The binder covers a patch of the protein archease where the end of a helix lies beside largely nonpolar loops and a short strand, with charged side chains scattered among them. It is a 63-residue minibinder that meets this surface with two helices and a loop. Every structure and every effect on binding here is computed, not measured.

Target: MIPRHLERPVRYEELDHTADVGIRAYGASLEELFVNAAAGMFSLIADLETVRPRGEVQVQVKGDDLGGLLVNWLQELLFLHETQHLLLCEFEAALDGTSLTGRARGEKIDKHRHELKLAIKAVTYHHLRIDPAKGIAEVIFDI

Starting design: ESRLRRIIRHKYRQYRPEARSPSELLELLRAAMIYQLEYYPDEYNADRDEILRMIEEVVEELQ

In silico complex, binder last:
């Protein structure tokens, strides 16, 4: 018998059956939803199997509500990616109301090891959904 | 307005709260757009000088 903690649940999936590009993240907690949404976003940007967790960045964000907090979380990570040329592959989030302290690990983009995929221009509020009871968060990106 | 100019304007609004000064905002925008040119060169019909000039124009317009 394989213990349940060794089974790996689906963390996220791409939303590509509409006219929009996005992800649906899964999680048993808000923190897990936020972590898996970040992993989903970066999986659209690059093949995360090629990214080593060599360095760490720490972020703090706030939102007016949980939806705004999720957008601001992802937008801050995207900002770091765009301005510091980082690919991020491991994420941690601690929520306190509508405030979040996060950590992310990754490395500088290396043209010889990394292939960039989708250019995400912005995180949007379009069809934004957080449903903790179903363990789902859905985010659409501007490309 | 061109797609490139619209993207730069959007990034200006996103980055303004992160920047401590107008010069830092320019640096952040330049870093982001240079990355785009390096890794997504087919996304834009513009060269580096055009993009850098457009960043200065947008910052001047919006500040």
């Amino acid at each position: 018998m394989i213990p349940r903690h060794l089974e790996r649940p689906v963390r996220y999936e791409e939303l590509d059956h509409t006219a929009d590009v996005g992800i649906r993240a899964y999680g048993a907690s808000l923190e897990e939803l936020f972590v898996n949404a970040a992993a989903g976003m970066f999986s659209l940007i690059a093949d995360l199997e090629t990214v080593r967790p060599r360095g760490e960045v720490q972020v703090q964000v706030k939102g007016d509500d949980l939806g705004g907090l999720l957008v601001n979380w992802l937008q801050e990570l995207l900002f770091l990616h765009e301005t510091q040329h980082l690919l991020l592959c491991e994420f941690e989030a601690a929520l306190d109301g509508t405030s979040l302290t996060g950590r992310a690990r990754g490395e500088k983009i290396d043209k010889h090891r990394h292939e960039l995929k989708l250019a995400i221009k912005a995180v949007t509020y379009h069809h934004l959904r957080i449903d903790p009871a179903k363990g789902i968060a859905e985010v659409i990106f501007d490309i | 307005e061109s797609r490139l100019r619209r993207i730069i304007r959007h990034k200006y609004r996103q980055y303004r709260p992160e920047a401590r000064s107008p010069s830092e905002l320019l640096e952040l925008l330049r870093a982001a757009m240079i990355y785009q040119l390096e890794y997504y060169p087919d996304e834009y019909n513009a060269d580096r000088d055009e993009i850098l000039r457009m960043i200065e124009e947008v910052v001047e317009e919006l500040q």

Each step makes one or more swaps in the baseline, the best binder so far.

Is the L28->Q + A31->Q variant predicted to bind the target worse?

Result: No, about equally, so the baseline stays. In the binder's second helix, Q28 still rests on target F79 but leaves T83, while Q31 adds a hydrogen bond to target H85. Some packing elsewhere disappears, so gains and losses may cancel.

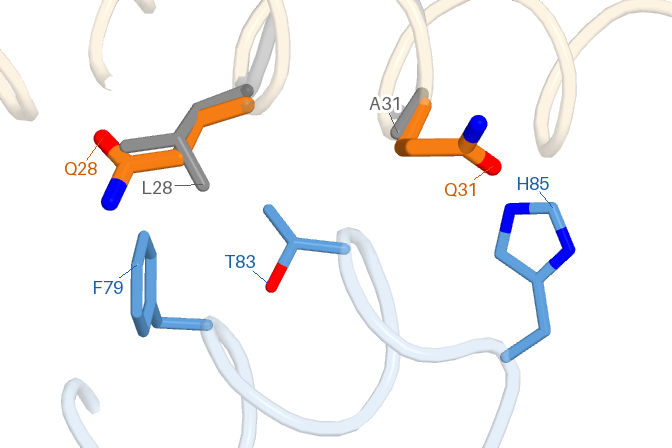
A31->Q and L28->Q beside target F79, T83 and H85, with old side chains gray, new ones orange and target residues blue. Throughout, dashed lines are the polar contacts of just the one model drawn; only those that persist from model to model count as bonds in the text.

Does K11->P + Y39->F make this a better binder in the model?

Result: No, a far worse one. Binder K11 loses its salt bridge to target E82, and the pose shifts, although F39 retains the packing on target I109 and L116. Proline disrupts helices, making it the likelier culprit, but the swaps are not separated.

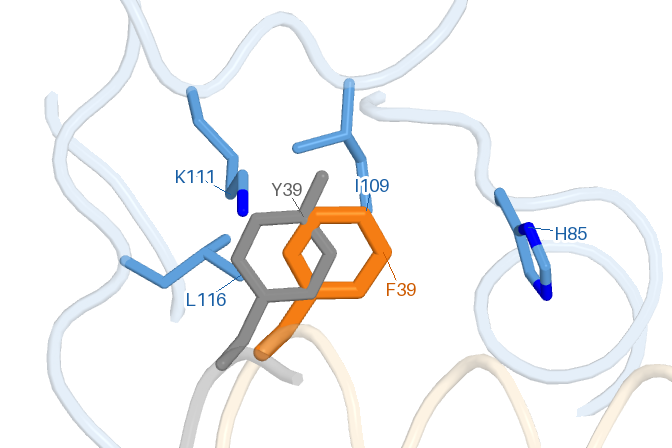
Y39->F among target H85, I109, K111 and L116.

True or false: Y40->F weakens predicted binding.

Result: False; it barely shifts, and the baseline stays. This binder loop residue loses its hydrogen bond to the backbone of target L118 but still lies against L116, L118 and A119. The ring seems to matter more than its hydroxyl.

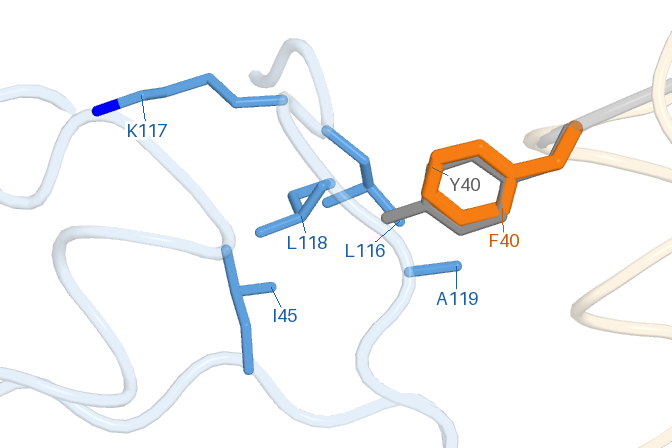
Y40->F near target L116, L118 and A119.

Is the Y35->T variant expected to bind worse?

Result: Yes, worse. From the binder's second helix, Y35 spans target H81, E82, H85, I109 and L116. Threonine reaches only H85, and its new hydrogen bond there apparently cannot replace so much packing.

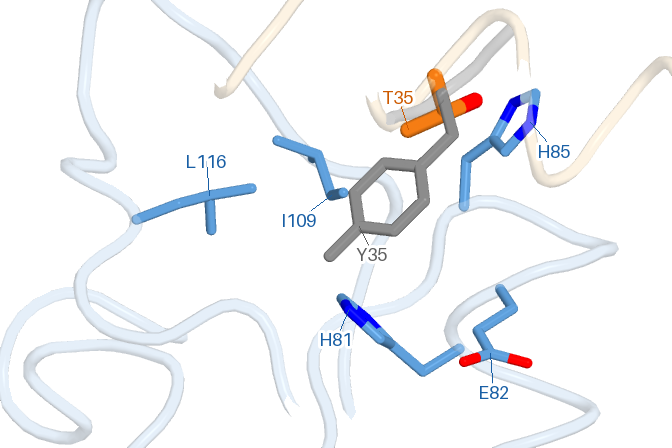
Y35->T beside target H81, E82, H85, I109 and L116.

Does I7->Q + Y35->N improve the modelled binding?

Result: No, it worsens it. In the first helix, Q7 leans on target K121 as isoleucine does, but N35 touches only H85, and binder E38 loses its salt bridge to target K111. The missing ring is again the natural suspect.

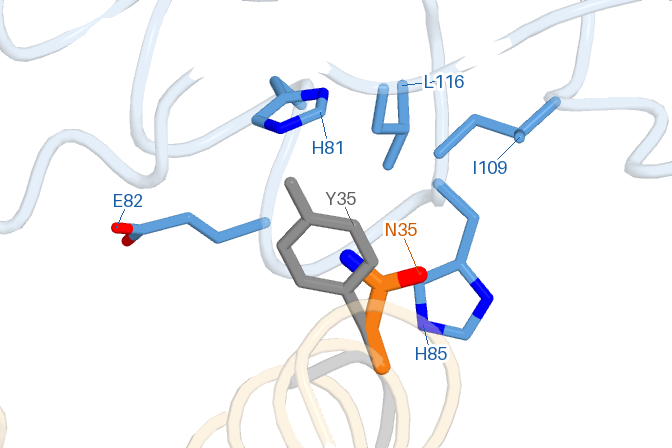
Y35->N beside target H81, E82, H85, I109 and L116.

True or false: L28->Y + Y40->I makes a weaker binder in the prediction.

Result: True, far weaker. The model cannot place the binder reliably, so there are no new contacts to read. Tyrosine might crowd target F79 and T83, or isoleucine might cover the L116 to A119 stretch poorly.

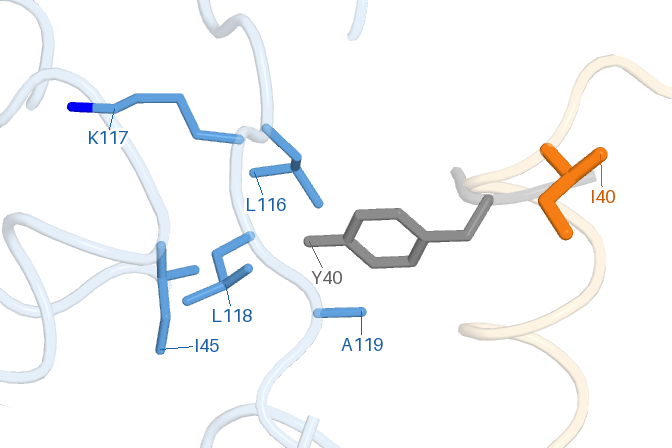
Y40->I, laid onto the baseline pose, near target L116, L118 and A119.

Is the I7->Y + E38->K + Y40->I variant predicted to bind worse?

Result: Yes, far worse, with no trustworthy pose. Lysine at binder position 38 would face target K111 with a like charge where the baseline has a salt bridge. Yet the ring at 40 also goes, and position 7 grows bulkier beside target K121, so blame remains open.

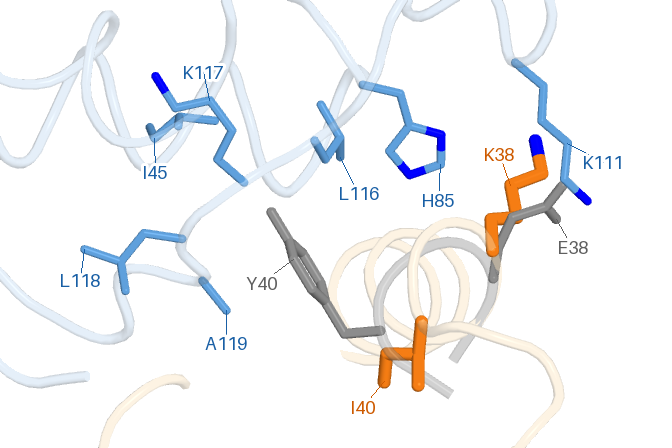
Y40->I and E38->K, laid onto the baseline pose, near target K111, L116 and L118.

Does K11->M + E18->D + A32->P give a better computed binder?

Result: No, a far worse one that finds no dependable placement. Methionine cannot form K11's salt bridge to target E82, aspartate shortens a side chain resting on target F79, and proline enters the second helix where it meets E82. Any of these could contribute.

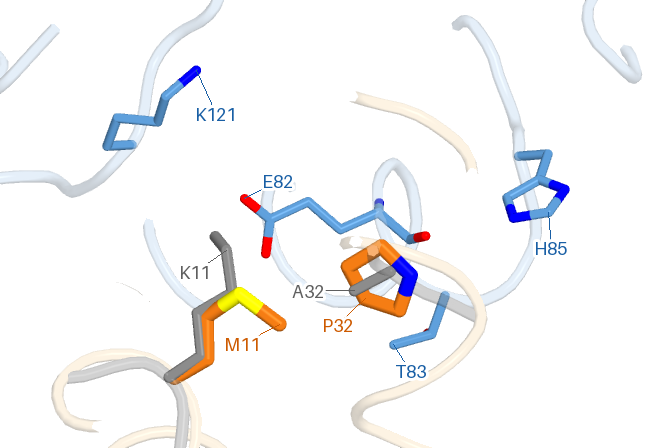
K11->M and A32->P, laid onto the baseline pose, near target E82, T83, H85 and K121.

True or false: Y35->F lowers the predicted affinity.

Result: False; it hardly moves, and the baseline is retained. Phenylalanine gives up the hydrogen bond to target H81 but preserves all of tyrosine's packing. Set beside threonine and asparagine, this suggests that the site chiefly needs a large ring.

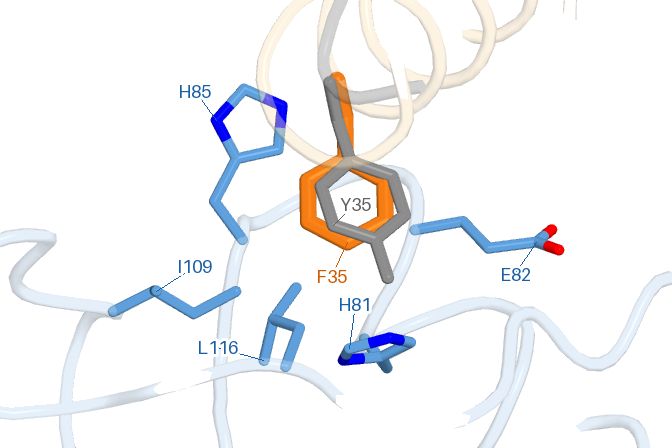
Y35->F against target H81, E82, H85, I109 and L116.

Is the S23->A + A31->S + Y40->F variant expected to bind worse?

Result: No, better, and it becomes the baseline. Binder S31 adds hydrogen bonds to target H85 and the backbone of T83, F40 now also touches target K117, and position 23 has no lasting contact before or after. Since Y40->F alone is neutral, a small hydroxyl suited to the end of the target helix is a plausible explanation, though unproven.

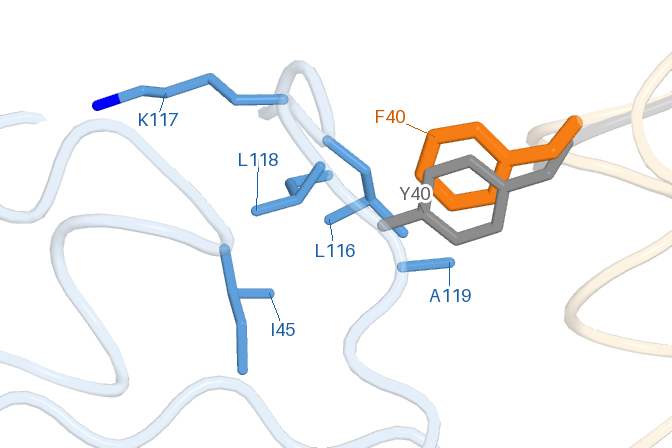
Y40->F beside target L116, K117, L118 and A119.

Does Q36->Y make this a better binder, as modelled?

Result: Yes, it does, and the swap is carried forward. In the baseline, this second-helix glutamine only grazes the target, whereas tyrosine settles against A119 and K121. Binder K11 also gains a hydrogen bond to the K121 backbone, and Y39 reaches target H85, while a few first-helix contacts fade. The ring probably fills underused space.

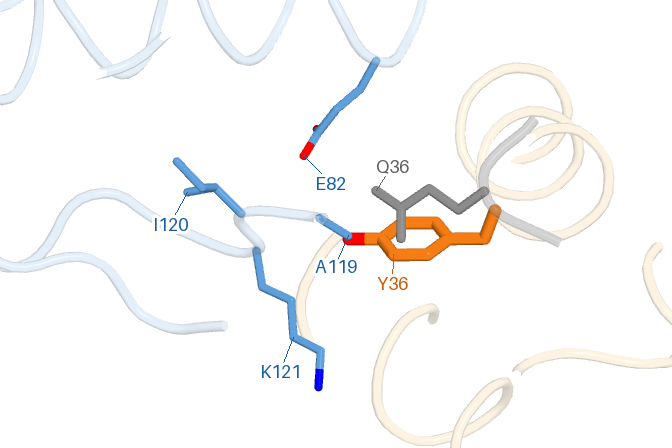
Q36->Y near target E82, A119, I120 and K121.

True or false: E18->F is predicted to weaken binding.

Result: False; little changes, and the baseline stands. The swap removes a negative charge from the first helix near target E76, but phenylalanine only brushes that residue. Any repulsion there seems to cost little.

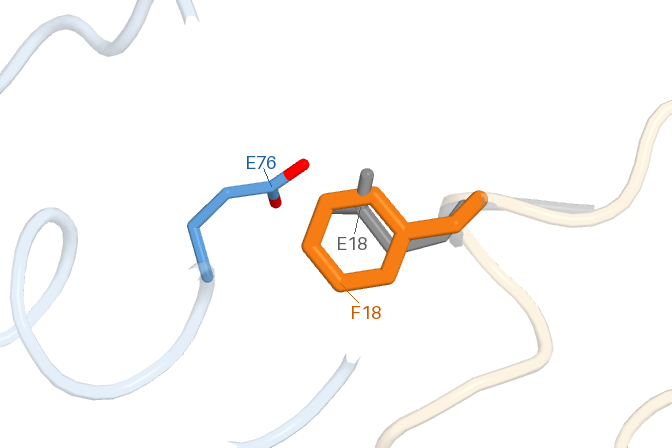
E18->F near target E76.

Is the L26->R + A32->G variant going to bind worse in the model?

Result: No, better, making it the new baseline. Neither leucine nor arginine at binder position 26 holds a target contact, and glycine at 32, like alanine, only skims target E82 and T83. Binder E18 regains target F79 while Y36 leaves A119. These contacts do not explain the gain.

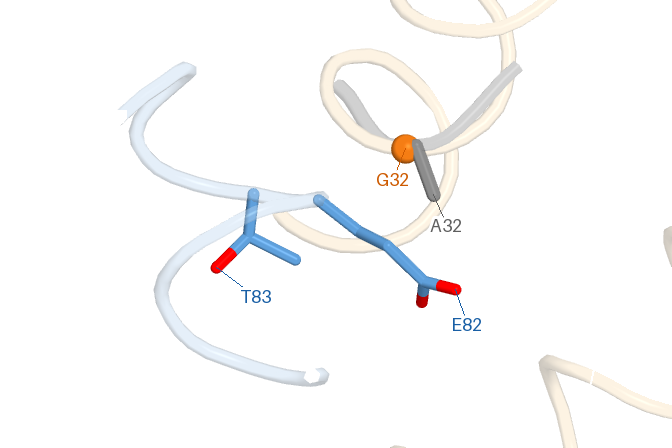
A32->G beside target E82 and T83.

Does K11->H + L28->V + E38->Y strengthen predicted binding?

Result: No, it weakens it greatly, leaving the pose uncertain. The swaps remove the charged partners of target E82 and K111 and shorten the side chain on target F79 and T83. Their separate costs are unknown.

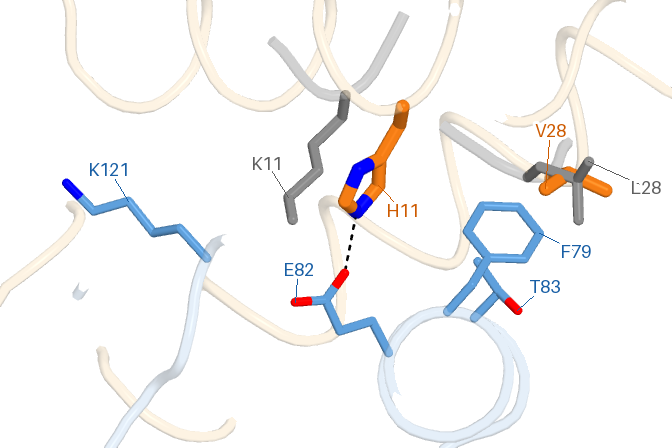
K11->H and L28->V near target F79, E82, T83 and K121.

True or false: Q14->E + Y15->N makes a weaker binder by this calculation.

Result: True, much weaker. In the first helix, E14 hydrogen-bonds to target Q75 instead of the K121 backbone. N15 still touches target F79 but loses tyrosine's packing on T83 and hydrogen bond to E82. Reduced coverage of the target helix may be responsible, as may the added negative charge.

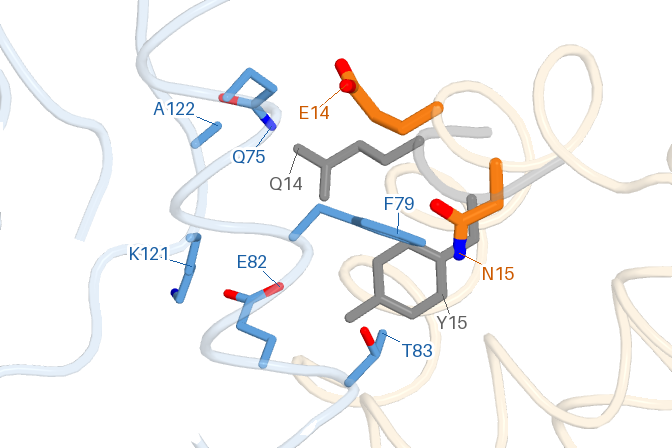
Q14->E and Y15->N near target Q75, F79, E82, T83 and K121.

Is the Y39->F + F40->K variant predicted to bind worse?

Result: Yes, far worse, with no reliable binding position. Binder position 39 keeps a ring for target I109 and L116, but position 40 offers a charge to nonpolar L116, L118 and A119. Lysine looks the poorer match, although Y39->F is never tested alone.

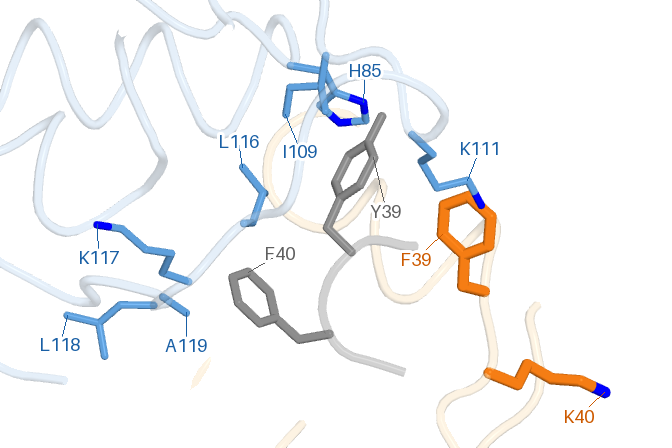
Y39->F and F40->K, laid onto the baseline pose, near target I109, L116, L118 and A119.

Does E38->M make this a better binder in the prediction?

Result: No, a far worse one, which the model cannot dock with confidence. Binder E38 both lies against target K111 and forms a salt bridge with it. Methionine has similar length but no charge, so this lone swap points to the charge as important, consistent with the lysine and tyrosine variants.

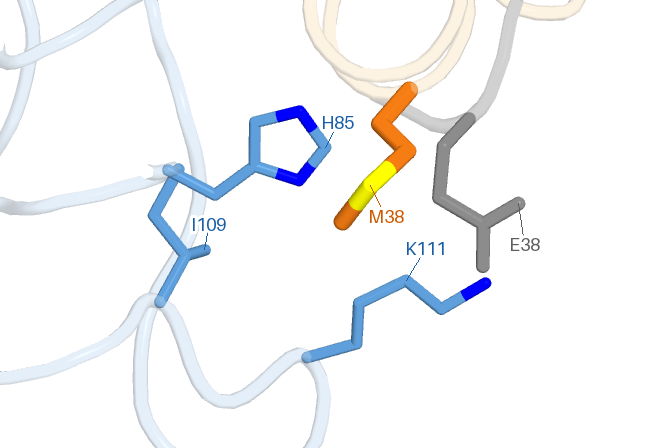
E38->M, laid onto the baseline pose, near target H85, I109 and K111.

The best design overall carries S23->A + L26->R + A31->S + A32->G + Q36->Y + Y40->F. It is predicted to bind far better than the start, with a confidently modelled interface.

Final design: ESRLRRIIRHKYRQYRPEARSPAELRELLRSGMIYYLEYFPDEYNADRDEILRMIEEVVEELQ

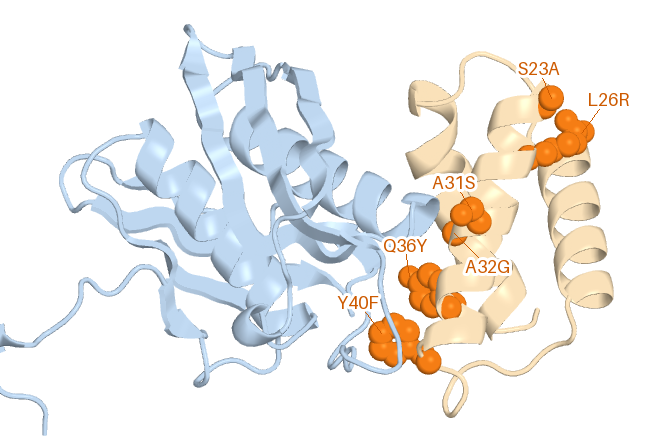
The final complex, with the target pale blue, the binder pale orange and side chains that differ from the start as orange spheres.

What, then, does this target want? The predictions favor aromatic rings at binder position 35, across target H81, E82, H85, I109 and L116, and at 36, against target K121. They also favor a ring at 40, over the target's nonpolar loop, and neither 35 nor 40 appears to need a hydroxyl. Glutamate at 38, facing target K111, is the best-supported charge pairing.

On evidence from combined swaps, the predictions also favor keeping binder K11 opposite target E82, Y15 on F79 and T83, and Y39 on I109 and L116, with serine at 31 beside T83 and H85. They argue against small side chains at 35 and loss of the negative charge at 38 and, less certainly, against isoleucine or lysine at 40 and proline within either contacting helix.